# Substitutions in a nanobody designed against a bacterial Trp-rich protein

The binder covered a patch of strands and adjoining loops on a bacterial TIGR02450 family Trp-rich protein, a surface that mixed aromatic, acidic and basic side chains. The binder was a 125-residue nanobody, numbered sequentially along its chain rather than by an antibody scheme.

Target sequence: MRQRPRSRITPPRPPRPPNRFSRLKLPGSKWTALQPQNQEKHFVVHDWVETQSEELEIEAIQSHRFYKIHWKALKNADKWQMGWH

Starting binder sequence: QVQLQESGGGLVQAGGSLRLSCAASGRTDSILFMGWFRQAPGKEREFVAAITRRSGSTKYVDSVKGRFTISRDNSKNTVYLEMNSLKPEDTAVYYCGASASYSTSMLDEKGYDYWGQGTQVTVSS

Predicted complex (target, then binder):
Amino acid sequence: MRQRPRSRITPPRPPRPPNRFSRLKLPGSKWTALQPQNQEKHFVVHDWVETQSEELEIEAIQSHRFYKIHWKALKNADKWQMGWH
Amino acid sequence: QVQLQESGGGLVQAGGSLRLSCAASGRTDSILFMGWFRQAPGKEREFVAAITRRSGSTKYVDSVKGRFTISRDNSKNTVYLEMNSLKPEDTAVYYCGASASYSTSMLDEKGYDYWGQGTQVTVSS
Repeated sequence: MRQRPRSRITPPRPPRPPNRFSRLKLPGSKWTALQPQNQEKHFVVHDWVETQSEELEIEAIQSHRFYKIHWKALKNADKWQMGWH
Repeated sequence: QVQLQESGGGLVQAGGSLRLSCAASGRTDSILFMGWFRQAPGKEREFVAAITRRSGSTKYVDSVKGRFTISRDNSKNTVYLEMNSLKPEDTAVYYCGASASYSTSMLDEKGYDYWGQGTQVTVSS
């Protein structure tokens, strides 16, 4: 007789804390794309695009393709993880 | 707006060594990577080696690993290809290329925007 429906909407997950890193240590750093595109999972940061740029030159290791990203993109822990995993 | 000048080619006996140079001028701050390709008569141009301008990371085709070394002198905007233990099958015109384009691979000649005139390397038996 006492039946309580237990329909629950799963609450939104709390935001993941951003990745923390030193901007000075970004050149040479290794990163994993957690939502890879074009089968490109592992990346290396080569350097800033130019002096005082906020953009980084990165290389997808599998394809050796070069991309440009804003350095703040690496803060998104849903998309990026430090190191190659 | 980038010019490339190659030098250092020539005739050498098998087992010998040569050092190729490629000097870049113009808007060199836009260069992402530079590389060497070679073309033997009747063959397609093939990748040999590449180096990134800022980080100095290198890539080589398997057939030259351990014999060729690519290097860079940042103060002169010049890339070198040190070729040791040369074989007759290394005979080709060697071309220097440079790329300022994103979404391109160092291994693919289509990813290079600028090319030198080529320098002949001939390895005799």

All structures and binding effects were computed, not measured, and may be mistaken. Each mutant carried one binder substitution and was compared with the incumbent, the best design up to that point.

## 1. S to N at position 57

Binder S57, in CDR2, only grazed target H46. The predicted effect of asparagine on binding was unfavorable. No reliable bound structure emerged, leaving the cause unclear, and serine stayed.

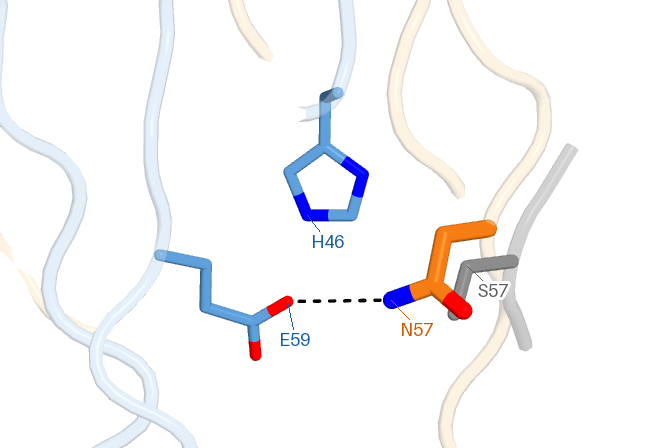
S to N at position 57 near target H46 and E59, with the old side chain gray, the new one orange and target residues blue. Each close-up shows one of several predicted models, with close polar atoms joined by dashes; the text follows the consensus of the predictions, so the two can differ.

## 2. L to Y at position 107

Binder L107, in CDR3, rested against target H64. According to the model, tyrosine probably impaired recognition. The mutant could not be placed with confidence; a rigid polar ring may have fitted less well than leucine, which was retained.

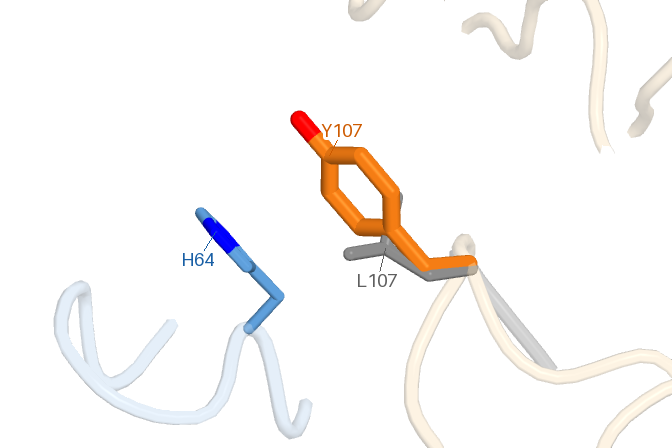
L to Y at position 107, with target H64.

## 3. F to Y at position 33

Binder F33, in CDR1, packed against target F66. With tyrosine, the binder appeared to match the incumbent in predicted binding. The ring still met F66, and the added hydroxyl seemed to contribute little. Phenylalanine remained.

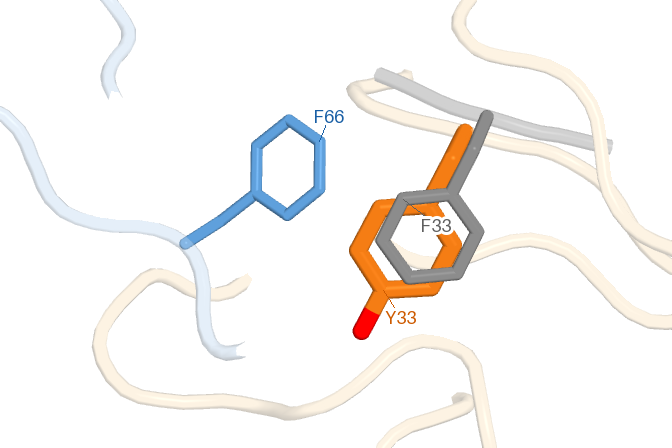
F to Y at position 33, with target F66.

## 4. Y to K at position 102

Binder Y102, in CDR3, lay against target E57, F66, Y67 and K68. Introducing lysine was predicted to make the binder a looser partner. No dependable pose was obtained. A flexible, charged chain probably could not replace the broad aromatic face, and tyrosine was kept.

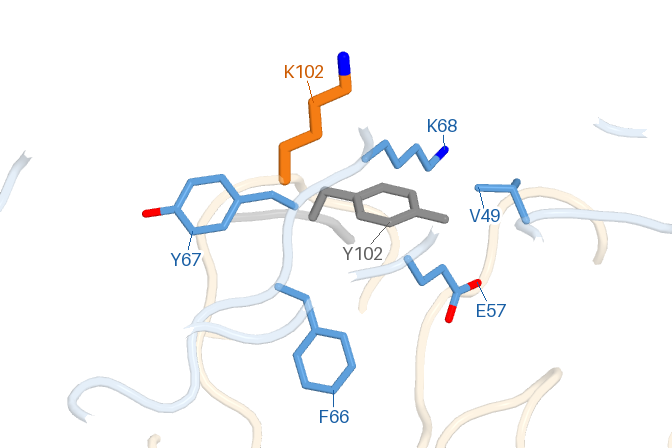
Y to K at position 102, with target V49, E57, F66, Y67 and K68.

## 5. L to I at position 32

Binder L32, in CDR1, contacted target E57. With isoleucine, the modelled grip improved, and this mutant became the incumbent.

I32 packed against target F66, plausibly a better partner for a hydrocarbon side chain. Binder R54 also shifted, exchanging its salt bridge to target D47 and hydrogen bond to the W48 backbone for a salt bridge to E57, packing on V49 and a hydrogen bond to the V49 backbone. Either change could have contributed.

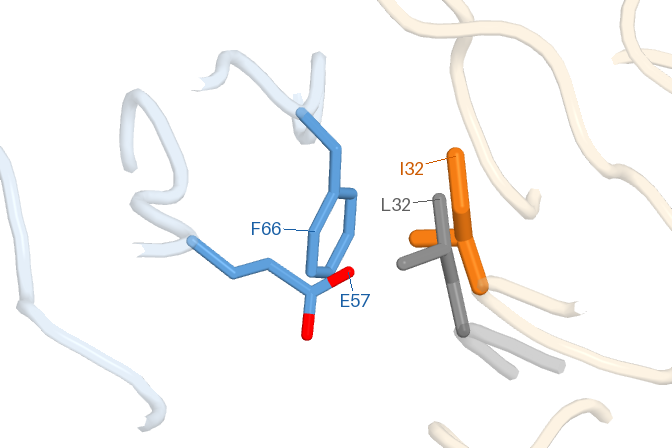
L to I at position 32, with target E57 and F66.

## 6. T to R at position 52

Binder T52, in CDR2, sat against target F66. Arginine had an adverse computed effect on binding. Its complex was too uncertain to interpret, but a long, charged side chain may have been hard to accommodate beside the ring. The substitution was dropped.

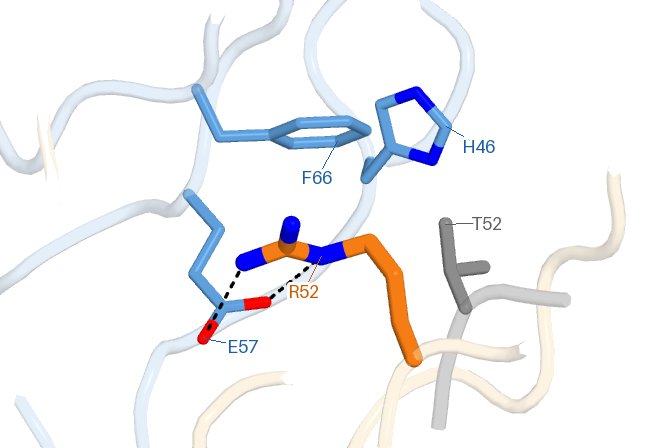
T to R at position 52, with target H46, E57 and F66.

## 7. I to F at position 32

Binder I32 now touched target F66. The model indicated that phenylalanine probably weakened recognition. There was no trustworthy pose, although the larger ring may have crowded the site. Isoleucine stayed.

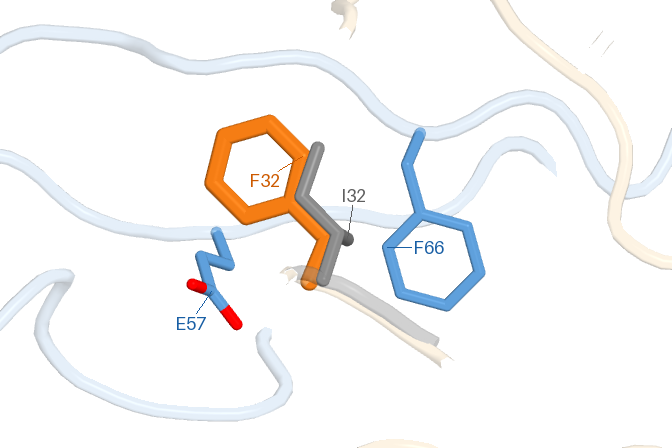
I to F at position 32, with target E57 and F66.

## 8. K to R at position 59

Binder K59, in CDR2, formed a salt bridge with target E59 and leaned on H64. The arginine mutant appeared level with the incumbent in predicted binding and was not adopted.

Arginine preserved both interactions and added a hydrogen bond to H64, while binder R54 regained the target W48 backbone and released E57. Either positive side chain seemed adequate here.

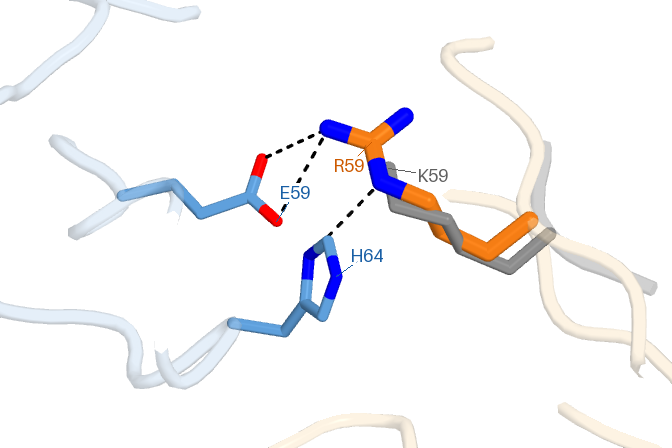
K to R at position 59, with target E59 and H64.

## 9. S to Y at position 57

Binder S57 still made only glancing contact with target H46. Tyrosine was expected to leave the binder an equally tight partner, so serine remained.

The ring packed against H46, but binder S55 lost its hydrogen bond to that residue and I32 left target F66. Binder K59 gained a hydrogen bond to target H64, and R54 moved from target E57 to E50 and the W48 backbone. Gains and losses may have cancelled.

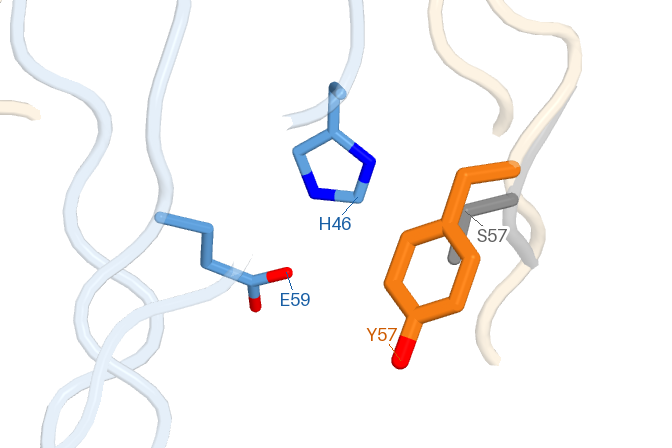
S to Y at position 57, with target H46 and E59.

## 10. T to V at position 52

Binder T52 abutted target F66. With valine, the binder was predicted to hold the target more firmly, and the substitution was carried forward.

V52 packed against both F66 and target H46. Valine resembles threonine in shape but has a methyl in place of the hydroxyl, which suggested that this site preferred a compact nonpolar group.

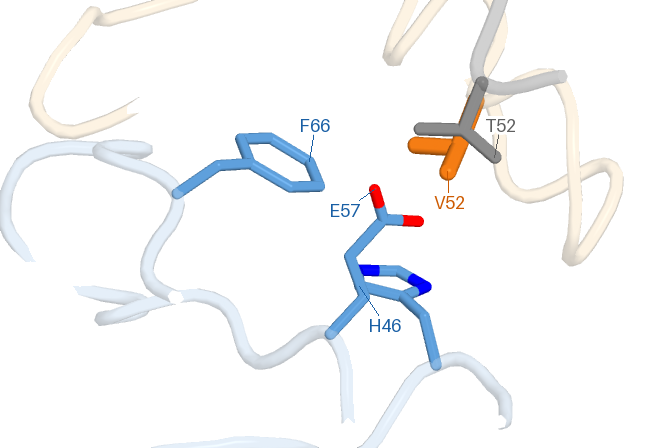
T to V at position 52, with target H46, E57 and F66.

## 11. S to L at position 55

Binder S55, in CDR2, nestled against target H46 and hydrogen-bonded to it. The predicted effect of leucine was strongly unfavorable. No credible pose was found. Loss of the hydroxyl, added bulk or both could have been responsible, and serine was retained.

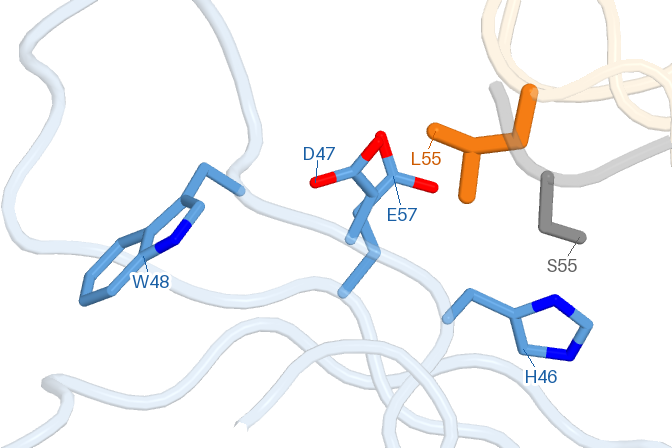
S to L at position 55, with target H46, D47, W48 and E57.

## 12. L to Y at position 107

Binder L107 still lay against target H64 when tyrosine was tested in the updated incumbent. By the model's account, recognition probably suffered, and leucine stayed.

This time a pose was available: Y107 contacted H64, but binder K59 no longer did. The ring may have disturbed the packing around the histidine.

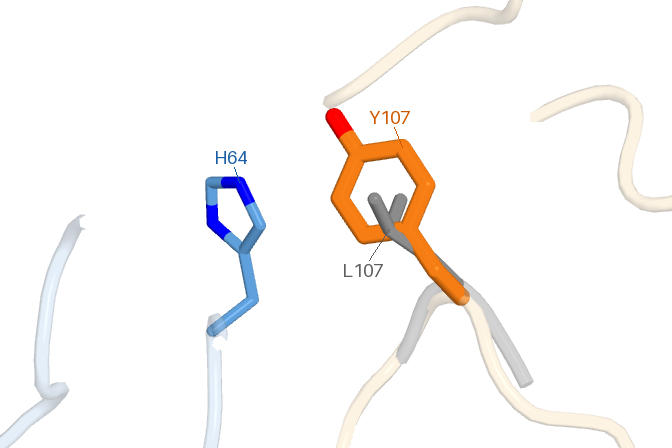
L to Y at position 107, with target H64.

## 13. M to I at position 106

Binder M106, in CDR3, packed against target F66. With isoleucine, the binder appeared to outbind the incumbent by a large predicted margin and replaced it.

I106 kept the F66 contact and gained a backbone-to-backbone hydrogen bond with target H64. Its β-branched side chain may have favored an extended backbone, lengthening the pairing that binder S103 and T104 made with F66. Binder R54 also left target V49 and E57 for D47, E50 and the W48 backbone.

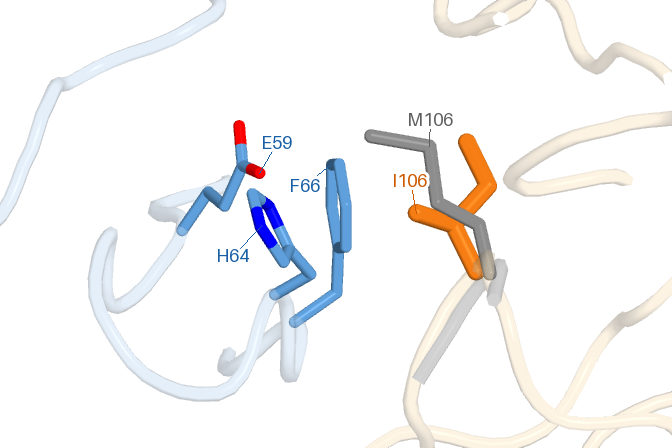
M to I at position 106, with target E59, H64 and F66.

## 14. I to Y at position 32

In this incumbent, binder I32 contacted both target E57 and F66. Tyrosine was predicted to produce a far looser partner and was discarded.

Y32 lost F66 and merely brushed E57. Together with the phenylalanine result, this suggested that aromatic rings fitted the site poorly.

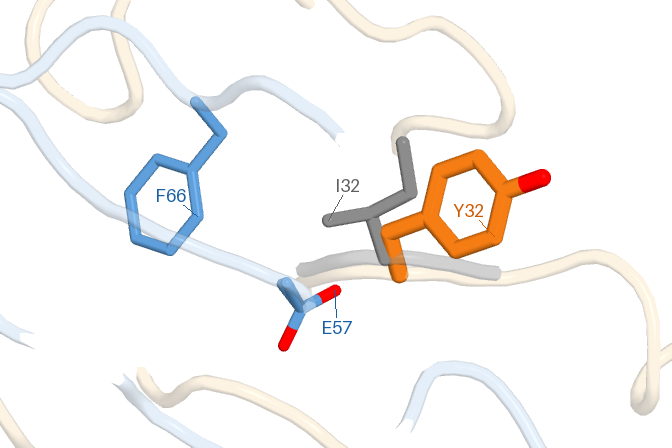
I to Y at position 32, with target E57 and F66.

## 15. S to V at position 55

Binder S55 had kept its packing and hydrogen bond with target H46. With valine, the modelled grip was much weaker, so serine stayed.

V55 touched H46 without a hydrogen bond, and binder V52 lost contact with that residue. Binder R54 traded its target D47 salt bridge and E50 packing for V49 and E57. Since leucine had also fared badly, the serine's small size and hydroxyl probably mattered.

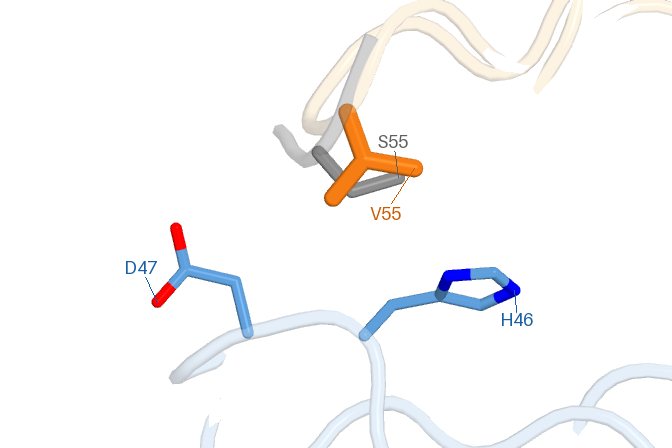
S to V at position 55, with target H46 and D47.

## 16. S to L at position 105

Binder S105, in CDR3, hydrogen-bonded to the backbone of target S63. The computed effect of leucine on binding was negative, and it was not kept.

L105 packed against target S63 and R65, and binder I106 gained packing on target H64. The added contact apparently did not compensate for the lost hydrogen bond.

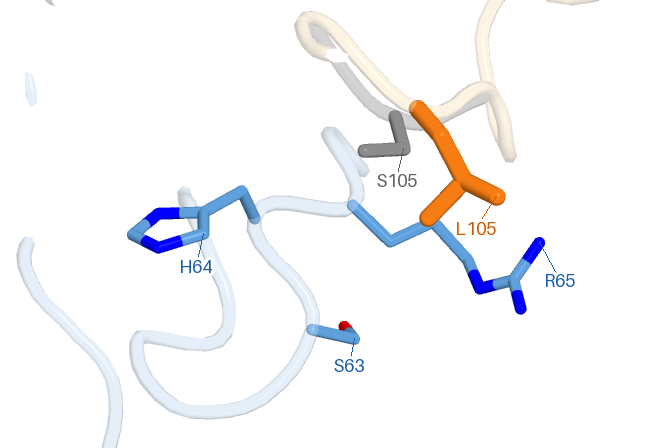
S to L at position 105, with target S63, H64 and R65.

## The resulting design

The best design combined L to I at position 32, T to V at position 52 and M to I at position 106. Its interface was modelled with confidence, and its predicted binding far exceeded that of the starting binder.

Final binder sequence: QVQLQESGGGLVQAGGSLRLSCAASGRTDSIIFMGWFRQAPGKEREFVAAIVRRSGSTKYVDSVKGRFTISRDNSKNTVYLEMNSLKPEDTAVYYCGASASYSTSILDEKGYDYWGQGTQVTVSS

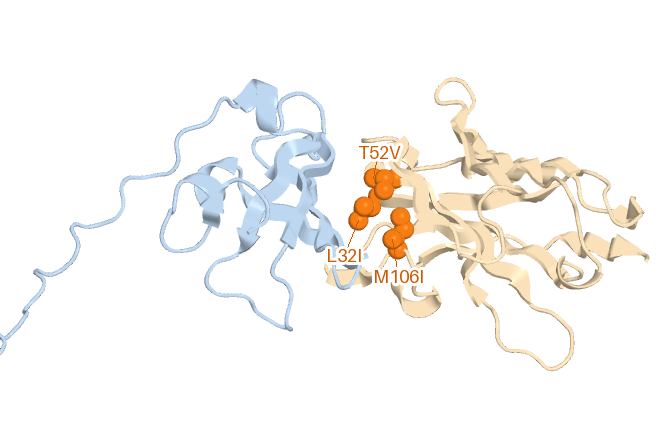
The whole final complex, with the target pale blue, the binder pale orange and side chains differing from the start as orange spheres.

## What the predictions favored on this target

Target F66 was the center of the modelled interface. Around it, the predictions favored β-branched nonpolar residues at binder positions 32, 52 and 106, with phenylalanine or tyrosine at 33. Binder S103, T104 and I106 paired with the target backbone at F66 and H64.

Serine was preferred at binder positions 55 and 105, where it hydrogen-bonded to target H46 and the S63 backbone, respectively. Binder Y102 covered target Y67 and K68 and hydrogen-bonded to E57, while binder L107 suited target H64. Positive side chains met the target's acids: binder R53 paired with E50, R54 with D47 and E50, and lysine or arginine at 59 with E59. Binder positions 53 and 54 were never varied.

The predictions argued against aromatic rings at binder positions 32 and 107, arginine at 52, asparagine at 57, lysine at 102, and hydrophobic replacements for the serines at 55 and 105.